# A minibinder against the Spo0A C-terminal domain

Our target was a sporulation initiation factor Spo0A C-terminal domain-containing protein from Eubacteriales.

Target sequence: MMDKLKVIRAFEKIAKKEGISVDEVRCEIQKAIDDAMQSDDPAVQAYWKKIKYKGEKPTPEEVVLYIAKQVKAY

Starting binder: MSKEEVIAEKNKVIEEIKKGKYPRGFLLYLTAYPYIYGYEYVAKKRGEDTEEIKRALEELKEEVLKHTKKSTLRRIKLLIKVLDEVMEQ

In silico complex, binder last:
């Protein structure tokens, strides 16, 4: 729960610094995720399978949260 | 895990990033990021110097950006900025 708040605040802070909306930051990051997921590289495909997500593909928030949780696991 | 092991892993990942095409280098960065940042987090709690580990993170960031295709560069930078912000909170 606290980690989700940190993620939300981070998106808001970066959007403010960049002078764009939070939705625009999310959309740009989603485009990077979508592009990377289309790769034929087996290592790339294996990475995306590790990320827990509810829909058909991980959201920017889910990707960021996944990575943040990995930091605490060490 | 020792600082030497973390630096060795960082060097190994950098060499793999240099060999890979987008998006492999990007994903190698995302895989290595929490490993190295996790070590820095623990080292800070122990009162150990973290300057070398901070430099390792910067080197990884620089290398992945060199191997990111131009059309997605801004998008990758936005993601990296969000990740760094989460870690600083």
């Amino acid at each position: 729960m606290m980690d989700k708040l940190k993620v939300i605040r981070a998106f808001e802070k970066i959007a403010k610094k960049e002078g764009i909306s939070v939705d625009e930051v999310r959309c740009e990051i989603q485009k990077a995720i979508d592009d990377a997921m289309q790769s034929d590289d087996p290592a790339v495909q294996a990475y995306w399978k590790k990320i827990k997500y509810k829909g058909e593909k991980p959201t920017p928030e889910e990707v960021v949260l996944y990575i943040a949780k990995q930091v605490k696991a060490y | 895990m020792s600082k030497e092991e973390v630096i060795a892993e960082k060097n190994k990942v950098i060499e793999e990033i240099k060999k890979g095409k987008y998006p492999r280098g990007f994903l190698l960065y995302l895989t290595a990021y929490p490993y190295i940042y996790g070590y820095e987090y623990v080292a800070k709690k122990r009162g150990e110097d973290t300057e070398e580990i901070k430099r390792a993170l910067e080197e990884l960031k620089e290398e992945v950006l060199k191997h990111t295709k131009k059309s997605t560069l801004r998008r990758i930078k936005l993601l990296i900025k969000v990740l760094d912000e989460v870690m600083e909170q």

Every structure you will hear about was computed, and every change in binding was predicted rather than measured.

## The loop leading into helix 2, and the face of helix 4

We began with p.Tyr22Phe and p.Arg24Gln. The binder's loop residue Tyr22 had hydrogen-bonded to target Asp35, and Arg24, in helix 2, had formed a salt bridge with target Asp41. The predicted call: better, and both mutations were carried forward. Phe22 lay against target Asp35 and Ala36, while Gln24 hydrogen-bonded to Asp41 and touched Val44. Closer nonpolar contact may have outweighed the lost polar bonds, though neither mutation could claim the credit alone.

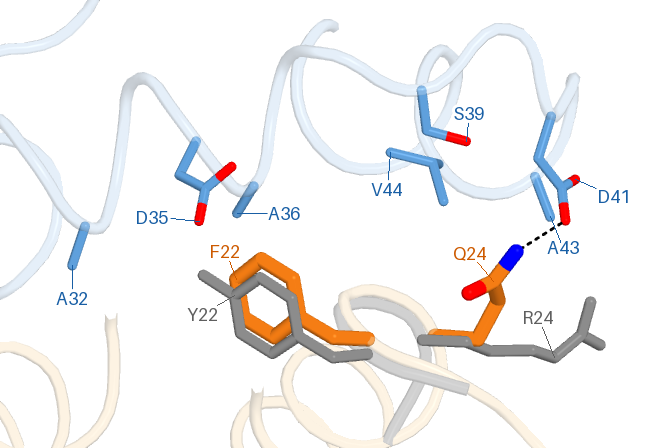
p.Tyr22Phe and p.Arg24Gln near target Asp35, Ala36, Asp41 and Val44, with old side chains gray, new ones orange and target residues blue. Dashes in these pictures mark polar contacts in a single prediction; only those that persist from model to model count as bonds in the text.

Next came p.Arg75Lys in helix 4. The arginine had paired with target Glu28 but also sat near the like charge of target Lys31. With this mutation, predicted binding held steady, so we kept the best design so far. Lysine touched both residues and target Ala32, without the salt bridge or the close repulsion. Perhaps those changes cancelled.

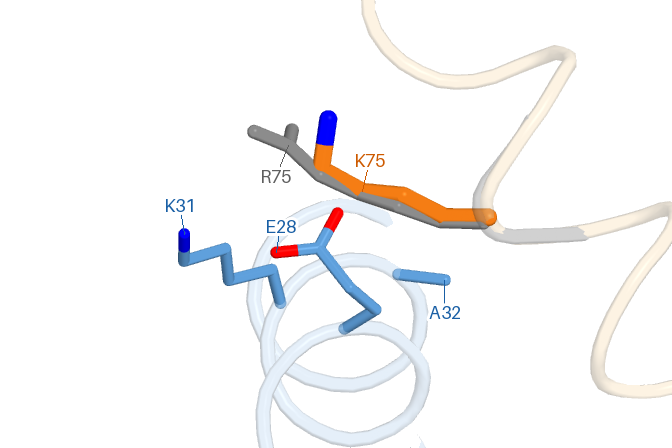
p.Arg75Lys beside target Glu28, Lys31 and Ala32.

Back in the loop, p.Pro23Ser replaced a proline that rested against target Ala36, Ser39 and Val44. Modelled binding of the target deteriorated. Serine only grazed the surface, binder Phe22 lost its contacts, and Gln24 left target Val44. Proline restricts the backbone, so it probably positioned its neighbours as well as filling space.

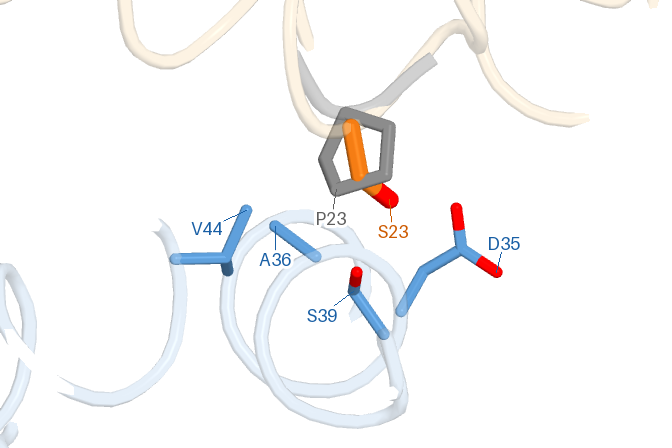
p.Pro23Ser with target Asp35, Ala36, Ser39 and Val44.

Another mutant combined p.Pro23Ser and p.Arg75Lys with p.Thr31Glu, at a helix 2 threonine that had just brushed target Tyr47. For this variant, predicted affinity declined. Glu31 lay against Tyr47 and formed a salt bridge with target Lys50, and Lys75 paired with target Glu28. But binder Phe22 came away again, suggesting that these charge pairs could not make up for the proline.

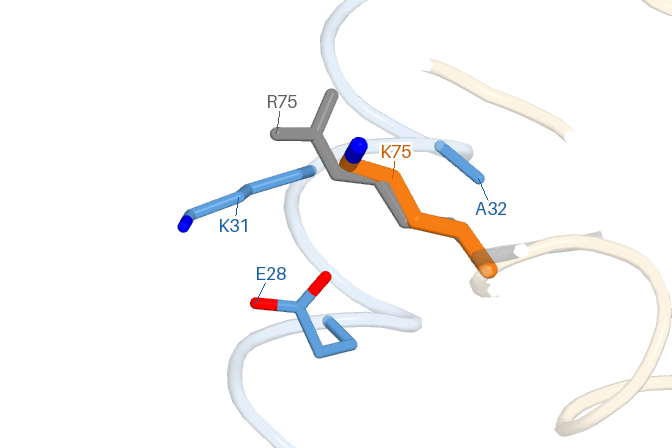
p.Arg75Lys, one of this mutant's mutations, with target Glu28, Lys31 and Ala32.

Then we had p.Ile76Ser and p.Met87Glu, both in helix 4. Ile76 had lightly touched target Ala32, and Met87 had covered target Ala68 and Val71. This mutant was expected to bind less avidly than the best design so far. Ser76 made no lasting contact, Glu87 retained only Val71, and the binder's loop loosened. Either polar replacement could have suited its nonpolar surroundings poorly.

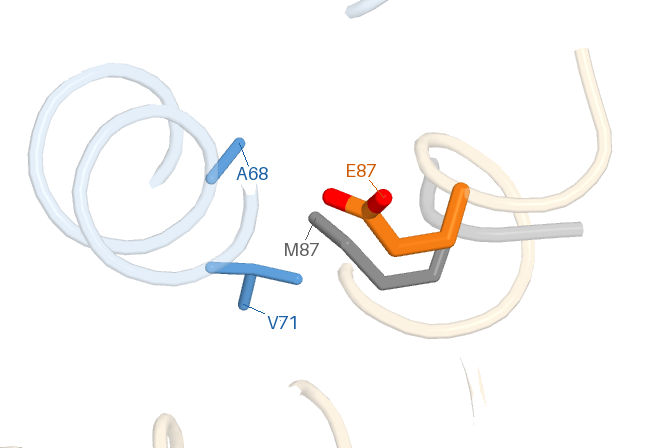
p.Met87Glu beside target Ala68 and Val71.

Now take p.Thr31Glu, p.Ala32Ile and p.Arg75Lys together. Binder Thr31 had skimmed target Tyr47, binder Ala32 had no steady contact, and Arg75 had paired with target Glu28. The computed call: better, and all three were carried forward. Glu31 again met target Tyr47 and Lys50, Ile32 stayed off the target, and Lys75 touched target Glu28, Lys31 and Ala32. Since the lysine alone had been neutral, the new salt bridge to Lys50 was a plausible cause, but isoleucine could have helped within the binder.

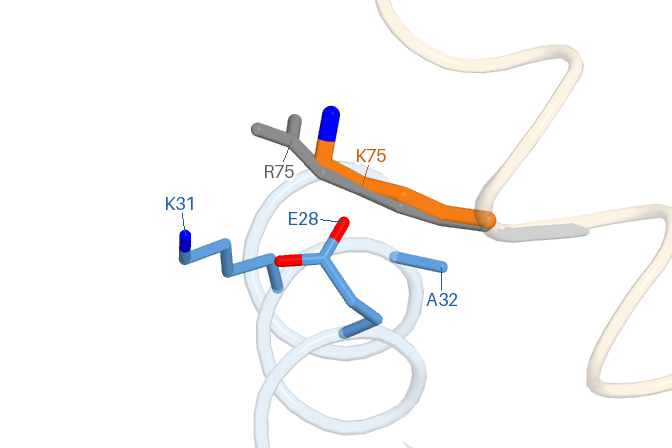
p.Arg75Lys, from the triple mutant, near target Glu28, Lys31 and Ala32.

## Around target Ile67 and Val71

We then paired p.Leu30Gly with p.Met87Glu. Leu30, in helix 2, had spanned target Tyr47 and Ile67, while Met87 had met target Ala68 and Val71. With these mutations, predicted binding weakened sharply. Glycine hardly reached either partner, and glutamate again lost Ala68. Glycine both removes a hydrophobic side chain and tends to destabilize helices, so it probably added to any cost of the glutamate.

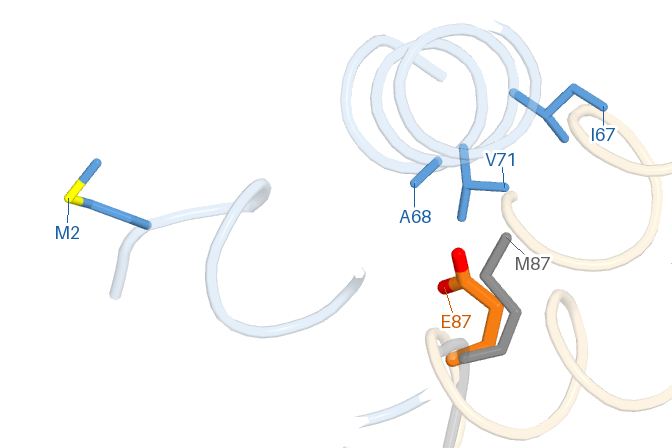
p.Met87Glu with target Ile67, Ala68 and Val71.

## Around target Asp35 and Asp41

The next mutant carried p.Phe22Gln and p.Gln24His. Phe22 had lain over target Asp35 and Ala36, and Gln24 had engaged target Asp41 and Val44. Computed binding of the target deteriorated greatly. Gln22 found no steady partner, His24 made only glancing contact, and binder Pro23 and Phe26 lost contacts too. This stretch appeared to work as a unit.

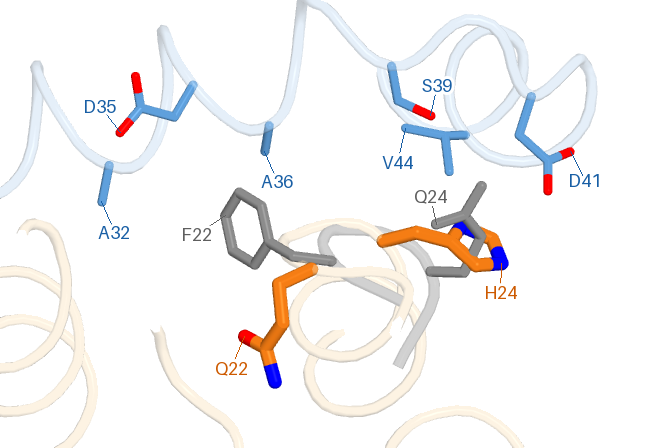
p.Phe22Gln and p.Gln24His near target Asp35, Ala36, Asp41 and Val44.

What about restoring the original residues with p.Phe22Tyr and p.Gln24Arg, alongside p.Val13Ile? Phe22 and Gln24 held the contacts I just described, and Val13, in helix 1, had none. For this variant, predicted affinity declined steeply. The old bonds to target Asp35 and Asp41 returned, but binder Phe26 left target Ala36, and Thr72 lost its hydrogen bond to Asp35. This fitted our first mutant's hint that close fit mattered more here than polar bonds, although Ile13, still off the target, might have contributed.

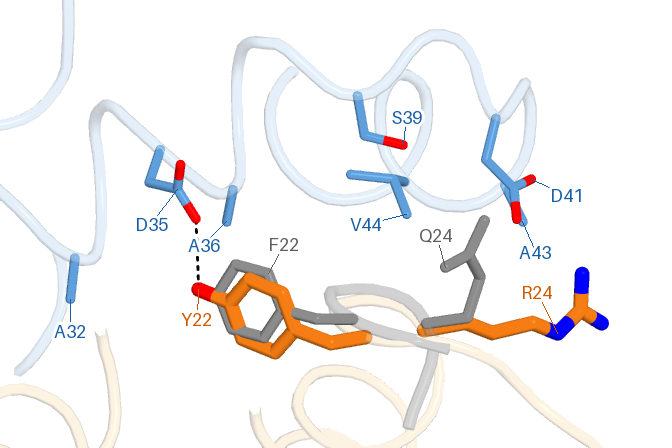
p.Phe22Tyr and p.Gln24Arg near target Asp35, Ala36, Asp41 and Val44.

## The start of helix 4

Here we tried p.Arg74Ala and p.Lys75Tyr. Binder Arg74 had formed a salt bridge with target Glu28, and Lys75 had touched target Glu28, Lys31 and Ala32. This mutant was predicted to bind about as well as the best design so far, and was not kept. Alanine lost contact, while tyrosine retained the lysine's partners. Positive charge seemed dispensable here, perhaps because new contacts nearby compensated.

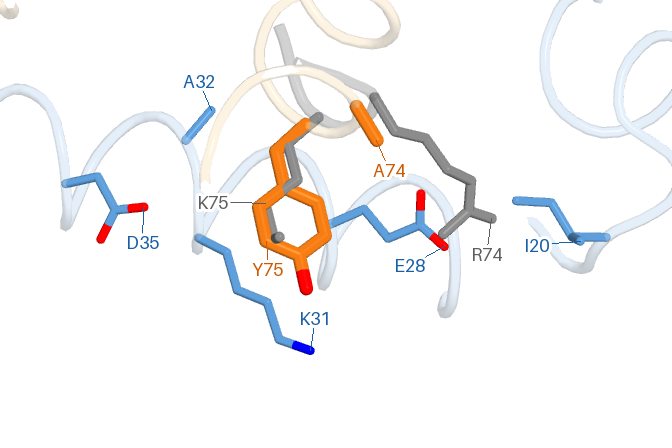
p.Arg74Ala and p.Lys75Tyr with target Glu28, Lys31 and Ala32.

One turn earlier came p.Thr72Leu. The threonine had touched target Ala32 and hydrogen-bonded to target Asp35. The predicted call: better, and leucine was carried forward. It lay against Asp35 without that hydrogen bond, and binder Tyr35 regained contact with target Tyr74. This time the gain belonged to a single mutation. Leucine may have covered the surface better, and it also favors a helix more than threonine does.

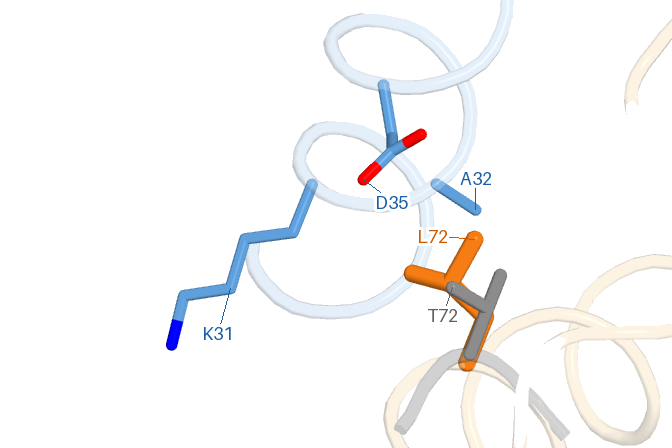
p.Thr72Leu beside target Lys31, Ala32 and Asp35.

## Along helices 2 and 4

Both p.Leu27Glu and p.Pro34Val fell in helix 2. Leu27 had nestled against target Val44, Tyr47 and Trp48, and Pro34 against target Ile67, Gln70 and Val71. With this pair, modelled binding weakened drastically. Valine kept the proline's partners, but glutamate lost Trp48, and the binder's loop slipped from target Ala36. Placing a charge in a hydrophobic patch was the likelier problem, though valine was not cleared.

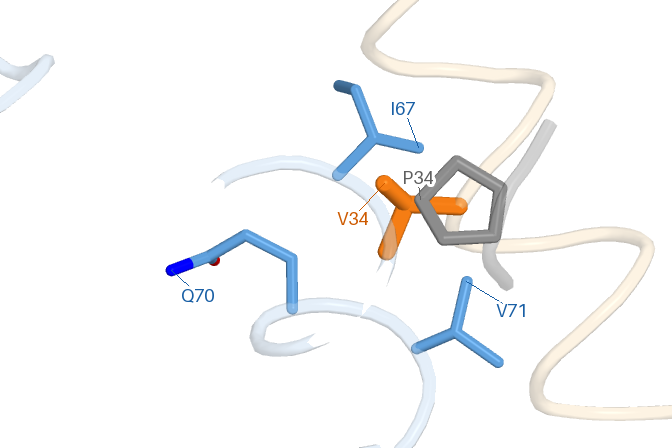
p.Pro34Val with target Ile67, Gln70 and Val71.

Next were p.Glu31Ser and p.Val82Pro. Glu31 had engaged target Tyr47 and Lys50, while Val82, in helix 4, had sat among target Phe11, Ile14 and Val64. Predicted binding of the target deteriorated severely. The complex could not be modelled reliably, so there were no new contacts to interpret. Proline might have disrupted the helix, and serine could not have supplied the salt bridge.

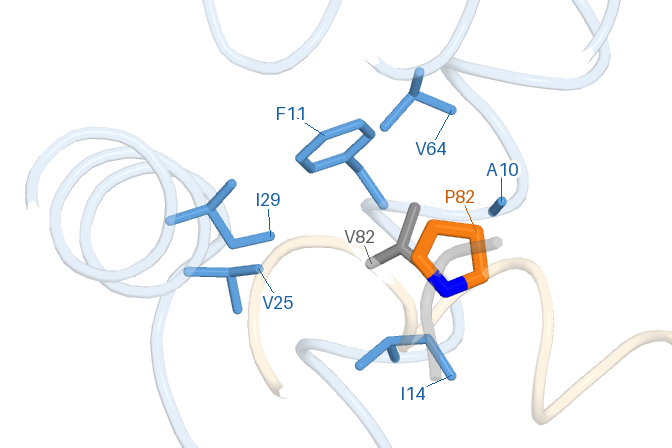
p.Val82Pro, overlaid on the earlier design's pose, among target Phe11, Ile14 and Val64.

Farther along helix 2, p.Val42Lys changed a residue with no steady target contact. For this variant, computed affinity held steady, and valine stayed. Lysine hydrogen-bonded to the backbone of target Tyr74, at the end of the chain shown. Such an exposed bond probably gained little over bonding to water.

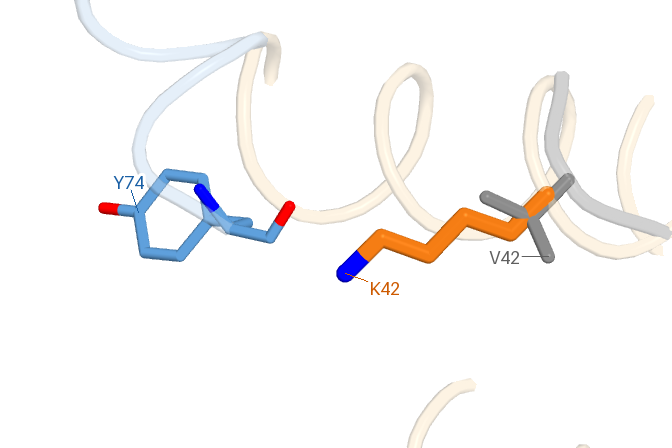
p.Val42Lys beside target Tyr74.

## Around the binder's prolines

We then combined p.Pro34Ala with p.Tyr37Met. Pro34 had contacted target Ile67, Gln70 and Val71, whereas Tyr37 had no steady partner in this design. The mutant was expected to bind far less avidly than the best design so far. Alanine lost Ile67, and methionine reached Val71. Those modest shifts hardly explained so large a drop, and the proline may also have shaped the helix.

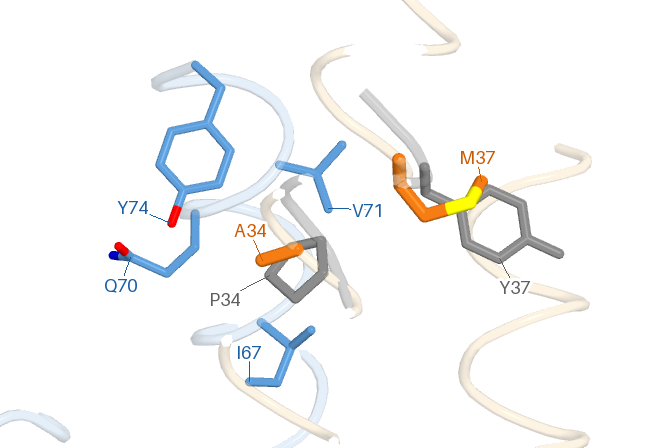
p.Pro34Ala and p.Tyr37Met with target Ile67, Gln70 and Val71.

Another pairing joined p.Pro34Ala, at that same site, to p.Gly38Ala, where glycine had just skirted target Val71. The predicted call: much worse. Ala38 reached target Val71 and Tyr74, but Ala34 again lacked Ile67, and binder Phe22 and Gln24 lost contacts. Either mutation might have shifted how helix 2 sat.

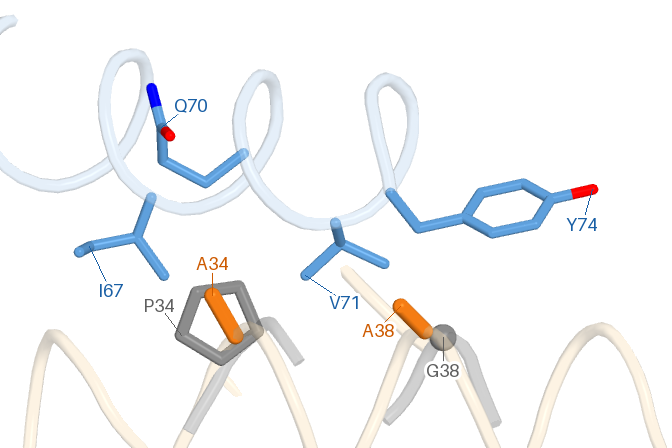
p.Pro34Ala and p.Gly38Ala with target Ile67, Gln70, Val71 and Tyr74.

Then came p.Pro23Ser, p.Pro34Ala and p.Ile36Val. Pro23 had met target Ala36, Ser39 and Val44, Pro34 had met target Ile67, Gln70 and Val71, and Ile36 had no steady partner. With these mutations, predicted binding weakened greatly. Ser23 scarcely made contact, Ala34 kept only Val71, Val36 stayed off the target, and binder Leu30 left target Tyr47. Losing both prolines probably loosened this whole segment.

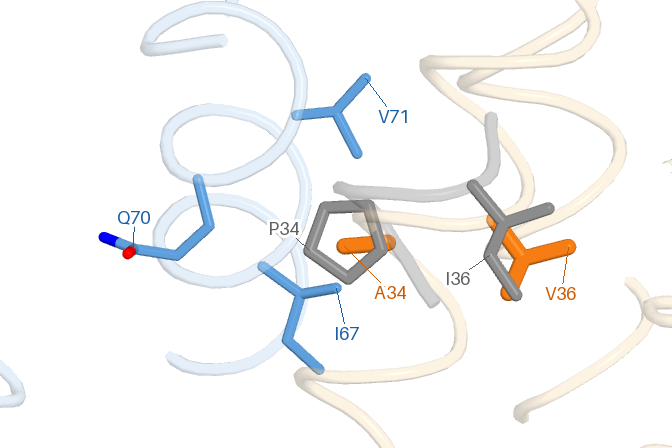
p.Pro34Ala and p.Ile36Val with target Ile67, Gln70 and Val71.

We also revisited p.Pro23Ser alone, where the best design so far still held proline against target Ala36, Ser39 and Val44. Predicted binding of the target deteriorated, this time by a large margin. Serine made only faint contact, binder Phe22 came away, and Gln24 lost its hydrogen bond to target Asp41. Once again, the proline appeared to organize its neighbours.

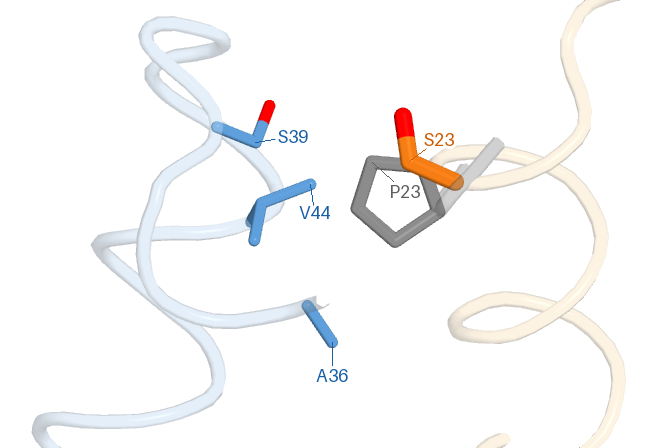
p.Pro23Ser with target Ala36, Ser39 and Val44.

## The whole interface

The best design overall carried p.Tyr22Phe, p.Arg24Gln, p.Thr31Glu, p.Ala32Ile, p.Thr72Leu and p.Arg75Lys. It had a confidently modelled interface and was predicted to bind far better than the start.

Final binder: MSKEEVIAEKNKVIEEIKKGKFPQGFLLYLEIYPYIYGYEYVAKKRGEDTEEIKRALEELKEEVLKHTKKSLLRKIKLLIKVLDEVMEQ

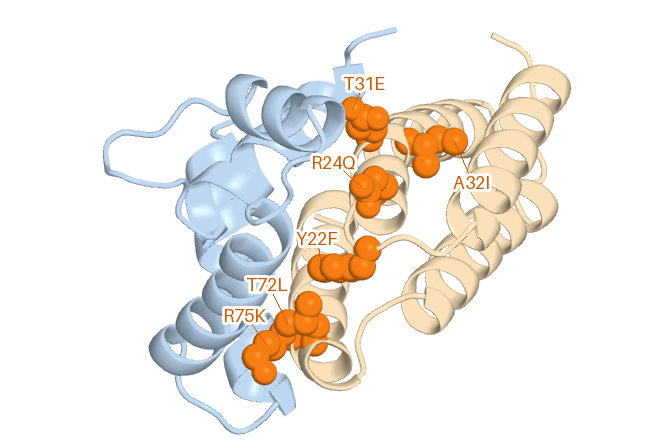
The final complex, with the target pale blue, the binder pale orange and side chains that differ from the start as orange spheres.

So what did this target want? The predictions favored a snug, largely nonpolar fit around target Asp35, Ala36 and Val44. That meant binder Phe22, a rigid Pro23, a neutral hydrogen-bonding Gln24 and a hydrophobic Leu72. The evidence was most direct for Pro23 and Leu72, which were tested alone.

They also favored keeping binder Leu27 and Leu30 against the target's Tyr47 patch, Pro34 and Met87 by target Val71, and Val82 among target Phe11, Ile14 and Val64, although these were only tested in combinations. An acid at binder position 31, facing target Lys50, looked useful, while position 75 tolerated arginine, lysine or tyrosine.

The predictions argued against serine at binder position 23, alanine at 34, acids on the hydrophobic patches, and glycine at 30 or proline at 82 within the helices. Above all, they favored preserving the fit of the loop and helices over adding an exposed polar bond.